# Substitutions in an antibody Fv modelled against a TIGR02452 family protein

An arginine projecting from one of the target's helices was the most distinctive residue of this site, met in the starting model by an aspartate and by aromatic side chains of the antibody. The target was a TIGR02452 family protein from Actinomycetes, possibly a single domain of it, and the binder was an Fv of paired heavy and light variable domains. All structures and changes in binding described here came from computer prediction, not from experiment.

Target sequence: MRAAGDFYRYHRAHDDLTYSDRVIYSPRVPVFRDDKGNLLPEPYEVSFLTAAAPNRSAIVRNQPERAAGIPAALLRRAVRVLHVAAAHGHRRLVLGAWGCGVFGNDPAVVAETFRLALLDNRYFDHVVFAVLDRQKGTSTLAAFVEALT

Starting Fv: VH: EVQLQESGPSLVKPSQTLSLTCSVTGDSITSRFWSWIRKFPGNKLEYMGYIDSNGLTLYHPSLKSRISITRDTSKNQYYLQLNSVTTEDTATYYCARFDGYYWGQGTSVTVSS VL: DIVLTQSPATLSVTPGDSVSLSCRASQSVDYFLHWYQQKSHESPRLLIKYATTLMSGIPSRFSGSGSGTDFTLSINSVETEDFGMYFCQQLLYEPHTFGGGTKLEIK

In silico complex, binder last:
Amino acid sequence: MRAAGDFYRYHRAHDDLTYSDRVIYSPRVPVFRDDKGNLLPEPYEVSFLTAAAPNRSAIVRNQPERAAGIPAALLRRAVRVLHVAAAHGHRRLVLGAWGCGVFGNDPAVVAETFRLALLDNRYFDHVVFAVLDRQKGTSTLAAFVEALT
Amino acid sequence: EVQLQESGPSLVKPSQTLSLTCSVTGDSITSRFWSWIRKFPGNKLEYMGYIDSNGLTLYHPSLKSRISITRDTSKNQYYLQLNSVTTEDTATYYCARFDGYYWGQGTSVTVSS
Amino acid sequence: DIVLTQSPATLSVTPGDSVSLSCRASQSVDYFLHWYQQKSHESPRLLIKYATTLMSGIPSRFSGSGSGTDFTLSINSVETEDFGMYFCQQLLYEPHTFGGGTKLEIK
């Protein structure tokens, strides 16, 4: 997990609230605990890709001139994530609701961005969207379902 | 099912403020981005601006000095205010979800003495 | 601002004809382009999202193609309910902008 700490330190040092196109690949990370912190009966290994979504809420508030670059940055980074995963031989992916919480990205835009990237980069046998939605009415999940179906 | 409906005056005098309401059902206004769009005589569409899920707004630069988009989350409504209107603001006004999936029926507003 | 130029301005056809409507952007908008239909006294209806993806419930005679600066909406075998206005919209750069529209009318 040292690479994840360096990733956040790098982005905090930058004034550009769209952050960067960097992707960190963390192969075969052991997972010992579930989402509630309980130990699993058997640990398992998962490879991770770490990429920044733009901080859209902060951009709109403090750097509105950069808002025009957000959809392009999302698409470019989604494509890069898929390329890195494919280059490391992965054919099954779990993708999340990237930057839809505090960073304020539109879940419909995030979902469409991954859909477009996957259509152009057909390397994978199976793709699952794991959407954690604690908002009223599960609105983030609904936006992903609308976009992808 | 998501539905949007505009309401407000159909006639506004020059120099006054145009105020419109969009009532949203079937979706939470805090979970999506919501837009105001207008269609001028001659079928020209203009994207006026939006309010995001956090309540932040982004406006068309030409309107920035006179436009305000706000919301009332308890009523599931969002609003347009356009100050200092002229006859050039005569248009059909639409509320719409940011993604373009759902639009209100539109409300015709005439700016005239 | 991104200018979207739609052509032709008016297209007069007989039901059963196949047609293509053009939308050209002043700079690349990648796939971030929507197509809308608007009939008299109705609100716009989204037909094609992100250049090529047909919306649920839209007849398969509609299709979209293109990316970057040149986009086409195609209607294979026009039906009488298809007459009306068609608009493109780009969504890559804010403010989002619309094309000037193409009127599809009966000959």
């Amino acid at each position: 997990m040292r690479a994840a700490g360096d990733f956040y330190r790098y982005h905090r040092a930058h004034d550009d609230l769209t952050y960067s196109d960097r992707v960190i690949y963390s192969p075969r990370v052991p997972v010992f605990r579930d989402d509630k912190g309980n130990l699993l009966p058997e640990p398992y290994e998962v490879s991770f890709l770490t990429a920044a979504a733009p901080n859209r809420s902060a951009i709109v508030r403090n750097q509105p001139e950069r808002a025009a670059g957000i959809p392009a940055a999302l698409l470019r980074r989604a494509v890069r994530v898929l390329h890195v995963a494919a280059a490391h031989g992965h054919r099954r992916l779990v993708l999340g609701a990237w930057g839809c919480g505090v960073f304020g990205n539109d879940p419909a835009v995030v979902a469409e961005t991954f859909r477009l990237a996957l259509l152009d980069n057909r390397y994978f046998d199976h793709v699952v969207f794991a959407v954690l939605d604690r908002q009223k009415g599960t609105s983030t999940l609904a936006a992903f379902v609308e976009a992808l179906t | 099912e998501v539905q949007l409906q505009e309401s407000g005056p159909s006639l506004v005098k020059p120099s006054q403020t145009l105020s419109l309401t969009c009532s949203v059902t079937g979706d939470s206004i805090t979970s999506r981005f919501w837009s105001w769009i207008r269609k001028f005589p001659g079928n020209k569409l203009e994207y006026m601006g939006y309010i995001d899920s956090n309540g932040l707004t982004l406006y068309h630069p030409s309107l920035k000095s006179r436009i305000s988009i706000t919301r009332d989350t308890s009523k599931n409504q969002y609003y347009l205010q356009l100050n200092s209107v002229t006859t050039e603001d005569t248009a059909t006004y639409y509320c719409a979800r940011f993604d373009g999936y759902y639009w209100g029926q539109g409300t015709s507003v005439t700016v005239s003495s | 601002d991104i200018v979207l130029t739609q052509s032709p301005a008016t297209l007069s056809v007989t039901p059963g004809d196949s047609v293509s409507l053009s939308c050209r952007a002043s700079q690349s908008v990648d796939y971030f382009l929507h197509w809308y239909q608007q009939k008299s006294h109705e609100s716009p209806r989204l037909l094609i999202k992100y250049a090529t993806t047909l919306m649920s419930g839209i007849p398969s005679r509609f299709s979209g193609s293109g990316s970057g600066t040149d986009f086409t909406l195609s209607i294979n075998s026009v039906e009488t309910e298809d007459f009306g206005m068609y608009f493109c919209q780009q969504l890559l750069y804010e403010p989002h902008t619309f094309g000037g529209g193409t009127k599809l009318e009966i000959k």

Heavy and light chain residues carry the prefixes H: and L:, and target residues carry none. Numbering runs sequentially along each chain and follows no antibody scheme.

The site was largely helical. The heavy chain covered the arginine, R56, with H:F33, H:Y50 and H:D52, and formed salt bridges to E146 through H:R32 and H:R97. The light chain lay across A68, P71, A72 and L75 and along the helix bearing E112, R115 and L116. Each variant was made from, and compared with, the best design so far, termed the reference.

## 1. L:Y93T

The substitution L:Y93T, in CDR-L3, was predicted to destabilize the complex. The tyrosine had packed against A68, and with threonine in its place the Fv could not be positioned reliably. A short, β-branched side chain may have suited this loop poorly, but there were no dependable new contacts to show why.

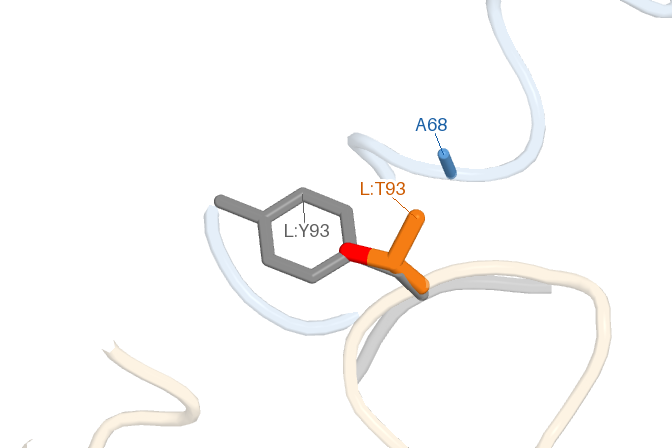
L:Y93T beside A68, with the variant laid onto the earlier pose, the old side chain in gray, the new one in orange and target residues in blue. These views use one predicted model apiece and draw its polar contacts as dashes; some don't hold up in repeat predictions, and the text doesn't count them.

## 2. H:Y101F, H:Y102L and L:Y50W

Together, H:Y101F, H:Y102L and L:Y50W made the Fv less likely to bind, by the model. In CDR-H3, H:Y101 had hydrogen bonded to E112 and packed on E146, which H:Y102 only grazed. In CDR-L2, L:Y50 had rested on E112 and L116. Phenylalanine lacks the hydroxyl for that hydrogen bond and tryptophan needs more room than tyrosine, but the variant gave no trustworthy pose and the effects could not be separated.

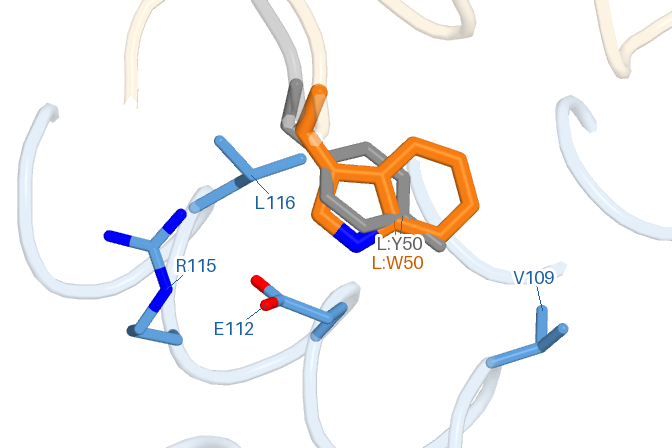
L:Y50W with target residues V109, E112, R115 and L116.

## 3. H:F98K

H:F98K was predicted to stabilize the complex greatly. This CDR-H3 phenylalanine had made only glancing contact with D106 and V109, whereas the lysine formed a salt bridge with D106, in a target loop. Hydrogen bonds from H:N54 to S57 and from H:Y101 to E112 disappeared. Exchanging an underused ring for a flexible, positive side chain beside a carboxylate apparently outweighed those losses, and the variant became the reference.

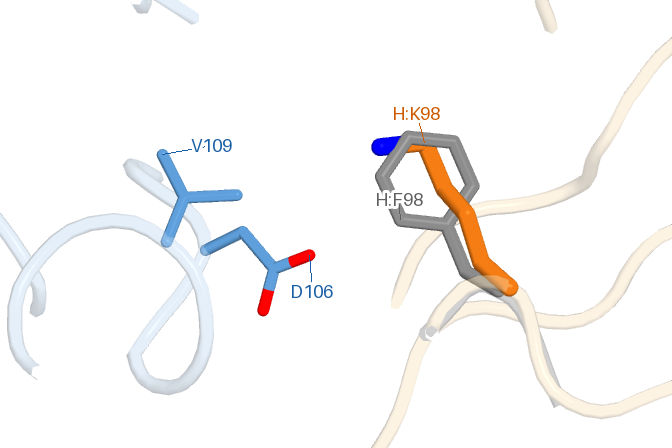
H:F98K with target residues D106 and V109.

## 4. L:Y50R

With L:Y50R, the model judged binding far less likely. The tyrosine had lain against E112 and L116, and no reliable arrangement of the complex emerged without it. Although arginine could in principle pair with E112, that glutamate already had L:K49 as a partner, and the positive R115 was nearby. The site plausibly favored a neutral ring over further charge.

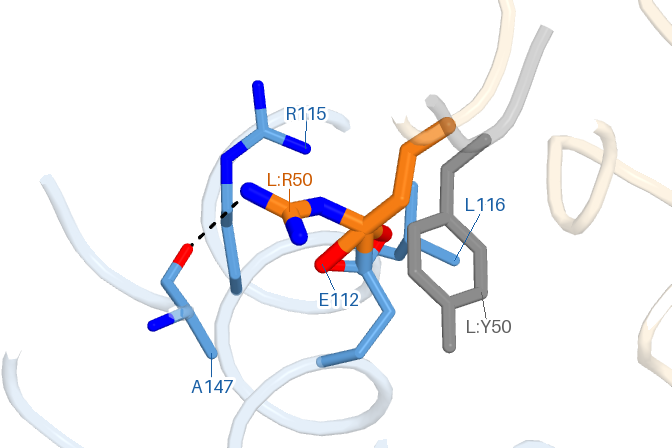
L:Y50R with target residues E112, R115, L116 and A147.

## 5. L:T52R

Also in CDR-L2, L:T52R was predicted to be helpful. The threonine had no persistent contact with the target, but the longer arginine reached D120 and formed a salt bridge, while L:Y31 gained a hydrogen bond to the same aspartate. The benefit probably came from engaging a free carboxylate without giving up existing packing. This substitution joined H:F98K in the reference.

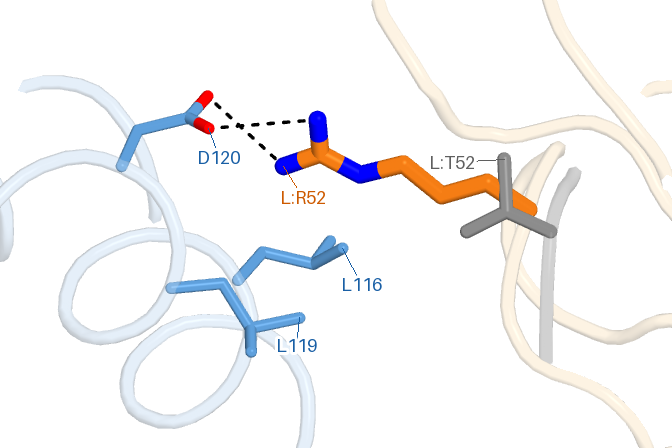
L:T52R with target residues L116, L119 and D120.

## 6. H:S31T, H:F33R and H:L56Y

The combination of H:S31T, H:F33R and H:L56Y was predicted to destabilize the complex severely. In the reference, the CDR-H1 residues H:S31 and H:F33 had packed on S139 and on R56 and D106, respectively, and H:L56 of CDR-H2 had covered S57, V60 and R61. The model found no convincing placement for the variant. Replacing a ring against R56 with another positive charge was a plausible cause, although none of these substitutions was tested alone.

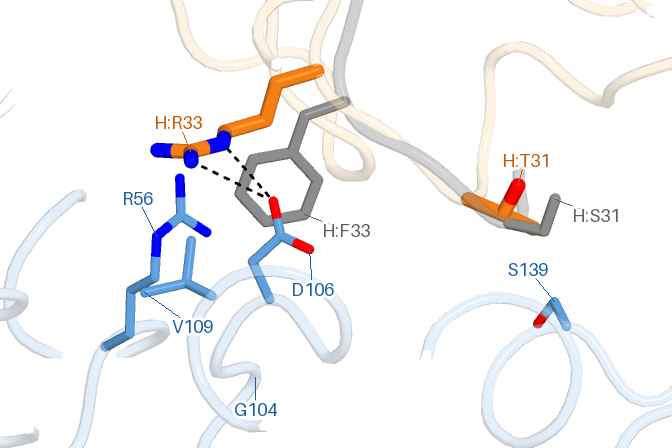
H:F33R and H:S31T with target residues R56, G104, D106, V109 and S139.

## 7. H:L56P

H:L56P was predicted to be harmless, though no improvement. Where leucine had spanned S57, V60 and R61, proline just brushed V60, and H:D52 lost its packing against R56 while keeping the salt bridge. The leucine's contacts therefore seemed to contribute little, and the reference was unchanged.

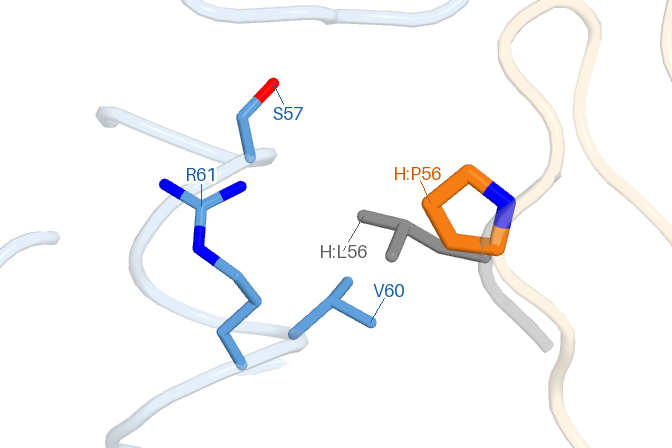
H:L56P with target residues S57, V60 and R61.

## 8. L:T53Y

The model rated binding less likely after L:T53Y. This CDR-L2 threonine had both packed on R115 and hydrogen bonded to it. Tyrosine spread over R115, L116 and L119 but did not keep the hydrogen bond, and the bond between L:Y31 and D120 was also lost. Broader nonpolar contact evidently did not compensate for well-placed polar interactions.

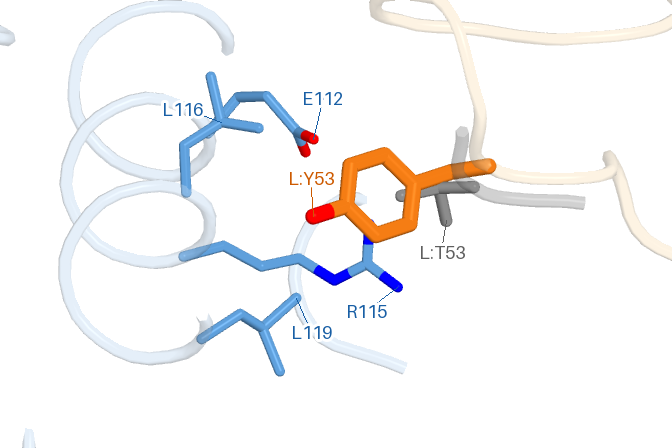
L:T53Y with target residues E112, R115, L116 and L119.

## 9. H:L56T

H:L56T left the predicted stability of the complex essentially unchanged. Threonine packed on V60 but gave up the leucine's contacts with S57 and R61. As with proline, a smaller side chain was accepted, suggesting a permissive position. Leucine stayed in the reference.

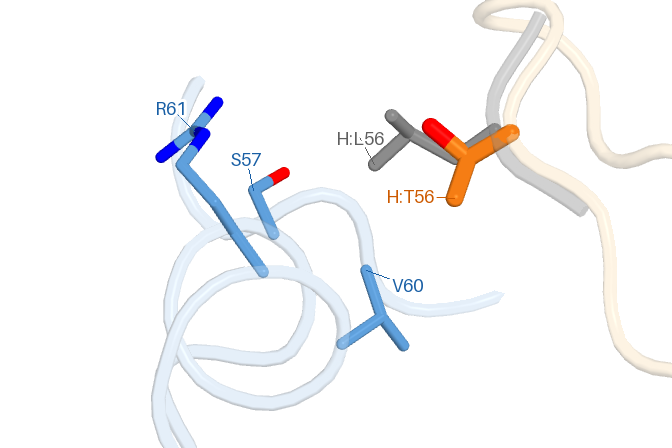
H:L56T with target residues S57, V60 and R61.

## 10. H:S31T, L:Y50N and L:R52K

Introducing H:S31T, L:Y50N and L:R52K at once was predicted to be very harmful. The Fv shifted on the target, so that H:T31 packed on E146 instead of S139 and L:Y93 gained contact with A72. L:N50 hydrogen bonded to D120 instead of covering E112 and L116, and L:K52 found no lasting partner. L:Y31 lost its bond to D120, and L:F32 its packing on P71 and T113. Removal of the L:Y50 ring may have loosened the light chain's seating, consistent with variant 4, but the other substitutions could have contributed.

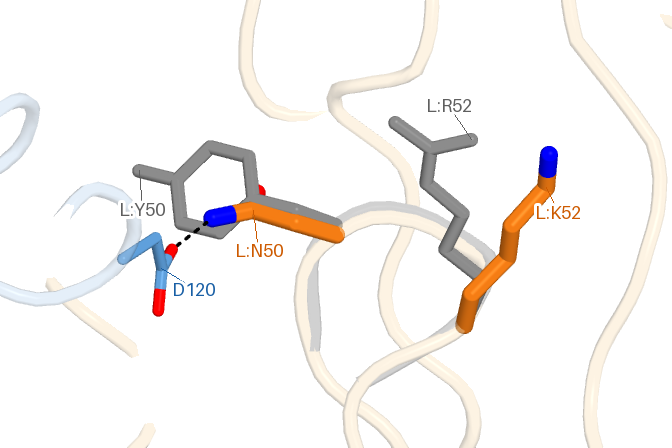
L:Y50N and L:R52K near D120, with the old binder laid onto the new pose.

## 11. H:D99N, L:Y93D and L:P95I

A variant carrying H:D99N, L:Y93D and L:P95I was more likely to bind, by the model. The CDR-H3 aspartate had sat close to the like-charged E146, and the similarly sized but neutral asparagine hydrogen bonded to it. In CDR-L3, L:D93 still packed on A68, so that contact did not require a ring, and position 95 had no stable target contact as either proline or isoleucine. L:E94 gained packing on A67, while L:L92 lost it on P71.

Relief of charge repulsion was the most natural explanation, but it was not isolated. All three substitutions were carried forward.

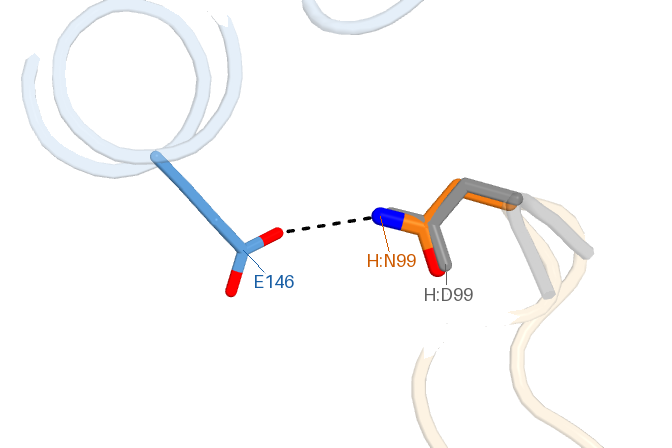
H:D99N with target residue E146.

## 12. H:D52N

The same chemical exchange in CDR-H2, H:D52N, was predicted to destabilize the complex sharply. The aspartate had packed on R56 and formed a salt bridge with it, whereas asparagine held no consistent contact. H:F33 also lost R56, and H:L56 lost S57 and R61. A new salt bridge from L:E94 to R56 did not rescue the variant. The charge on H:D52 thus appeared to hold the arginine where the surrounding heavy chain could pack against it.

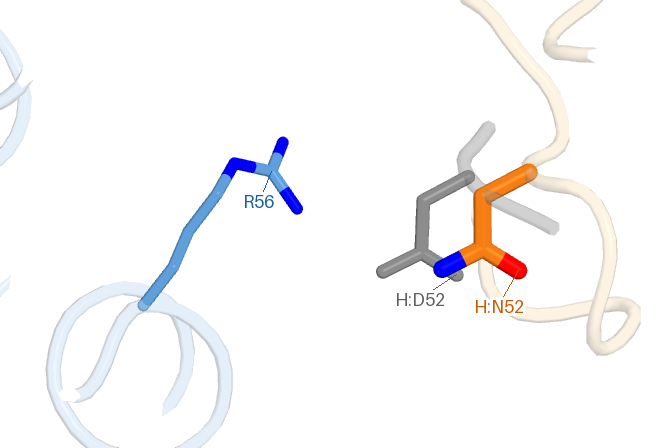
H:D52N with target residue R56.

## 13. H:S31L, L:F32W and L:R52K

H:S31L, L:F32W and L:R52K were jointly predicted to be harmful. H:L31 still packed on S139, and L:K52 preserved the salt bridge to D120. In CDR-L1, tryptophan kept P71 and reached V109 but lost the phenylalanine's contacts with L75 and T113. H:R32 gave up its packing on A143 and its salt bridge to E146, bonding to the backbone of S139 instead. Either disturbance could have accounted for the decline.

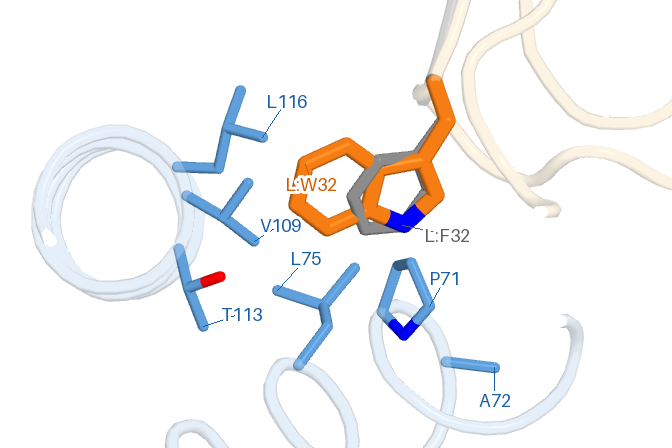
L:F32W with target residues P71, A72, L75, V109, T113 and L116.

## 14. H:K98R, L:L92F and L:D93S

Taken together, H:K98R, L:L92F and L:D93S were predicted to be neutral. Arginine scarcely contacted D106, so the lysine's salt bridge was lost. L:F92 extended the leucine's packing on A72 to A68 and G69, and L:S93 remained against A68. L:E94 gained packing on R56 and I70 and a salt bridge to R56. Gains in CDR-L3 may have offset the loss in CDR-H3, so arginine could not be assumed equivalent to lysine. The reference was retained.

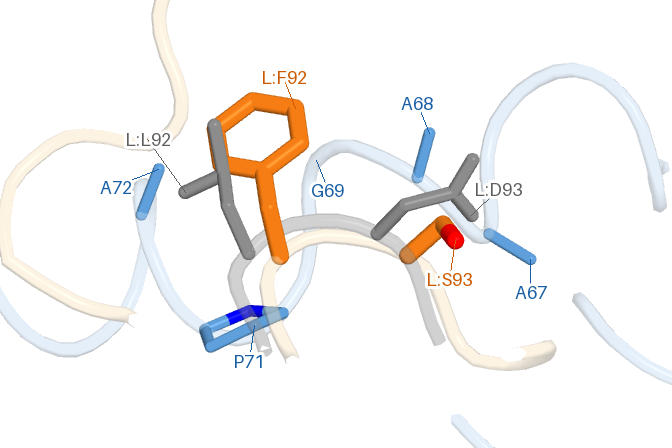
L:L92F and L:D93S with target residues A67, A68, G69, P71 and A72.

## 15. L:Y50K

L:Y50K made binding much less likely, according to the model. Lysine still packed on E112 and L116, but the interface frayed elsewhere. The salt bridges from H:R32 to E146 and from H:K98 to D106 were lost, as was the packing of L:F32 on T113, while H:R32 gained a hydrogen bond to the S139 backbone. Since every variant that replaced L:Y50 fared worse, the tyrosine's particular shape probably helped to seat the whole Fv.

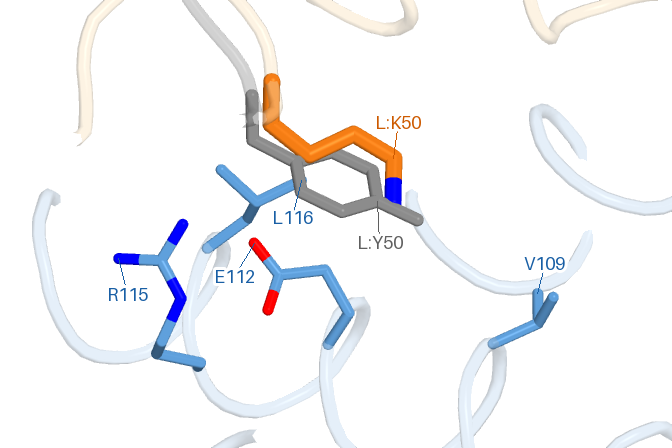
L:Y50K with target residues V109, E112, R115 and L116.

## The final design and the preferences of the site

The best design was variant 11, which differed from the start by H:F98K, H:D99N, L:T52R, L:Y93D and L:P95I. Its interface was modelled with confidence, and it was predicted to be far more likely to bind than the starting Fv.

Final Fv: VH: EVQLQESGPSLVKPSQTLSLTCSVTGDSITSRFWSWIRKFPGNKLEYMGYIDSNGLTLYHPSLKSRISITRDTSKNQYYLQLNSVTTEDTATYYCARKNGYYWGQGTSVTVSS VL: DIVLTQSPATLSVTPGDSVSLSCRASQSVDYFLHWYQQKSHESPRLLIKYARTLMSGIPSRFSGSGSGTDFTLSINSVETEDFGMYFCQQLLDEIHTFGGGTKLEIK

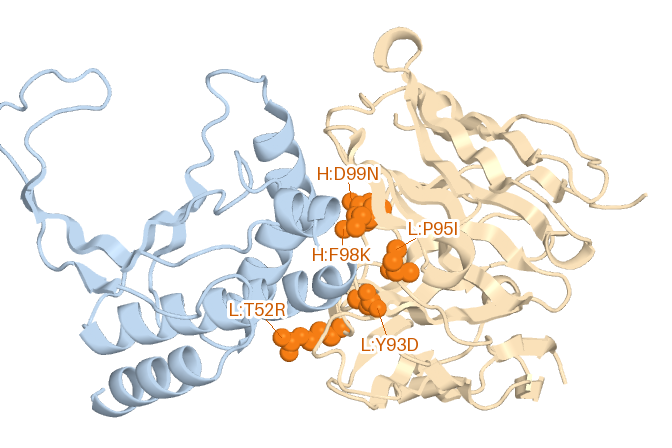
The whole final complex, with the target in pale blue, the binder in pale orange and side chains that differ from the start as orange spheres.

The predictions favored matching the target's charges: aspartate at H:52 for R56, lysine at H:98 for D106 and arginine at L:52 for D120. E146 was served by H:R32, H:R97 and a neutral hydrogen bond donor at H:99, although that asparagine was only assessed alongside other changes. The model also preferred tyrosine at L:50 over E112 and L116, and a small hydrogen bonding residue at L:53 beside R115. The phenylalanines at H:33 and L:32 appeared worth keeping, on the weaker evidence of combined substitutions, whereas H:56 tolerated smaller side chains.

The changes to avoid, by the same predictions, were neutralizing H:D52, placing a positive residue at L:50, a bulky ring at L:53 or threonine at L:93. Added bulk brought no clear predicted benefit in itself, and the best-supported gains came from giving a target carboxylate a positive partner from a position that had previously done little.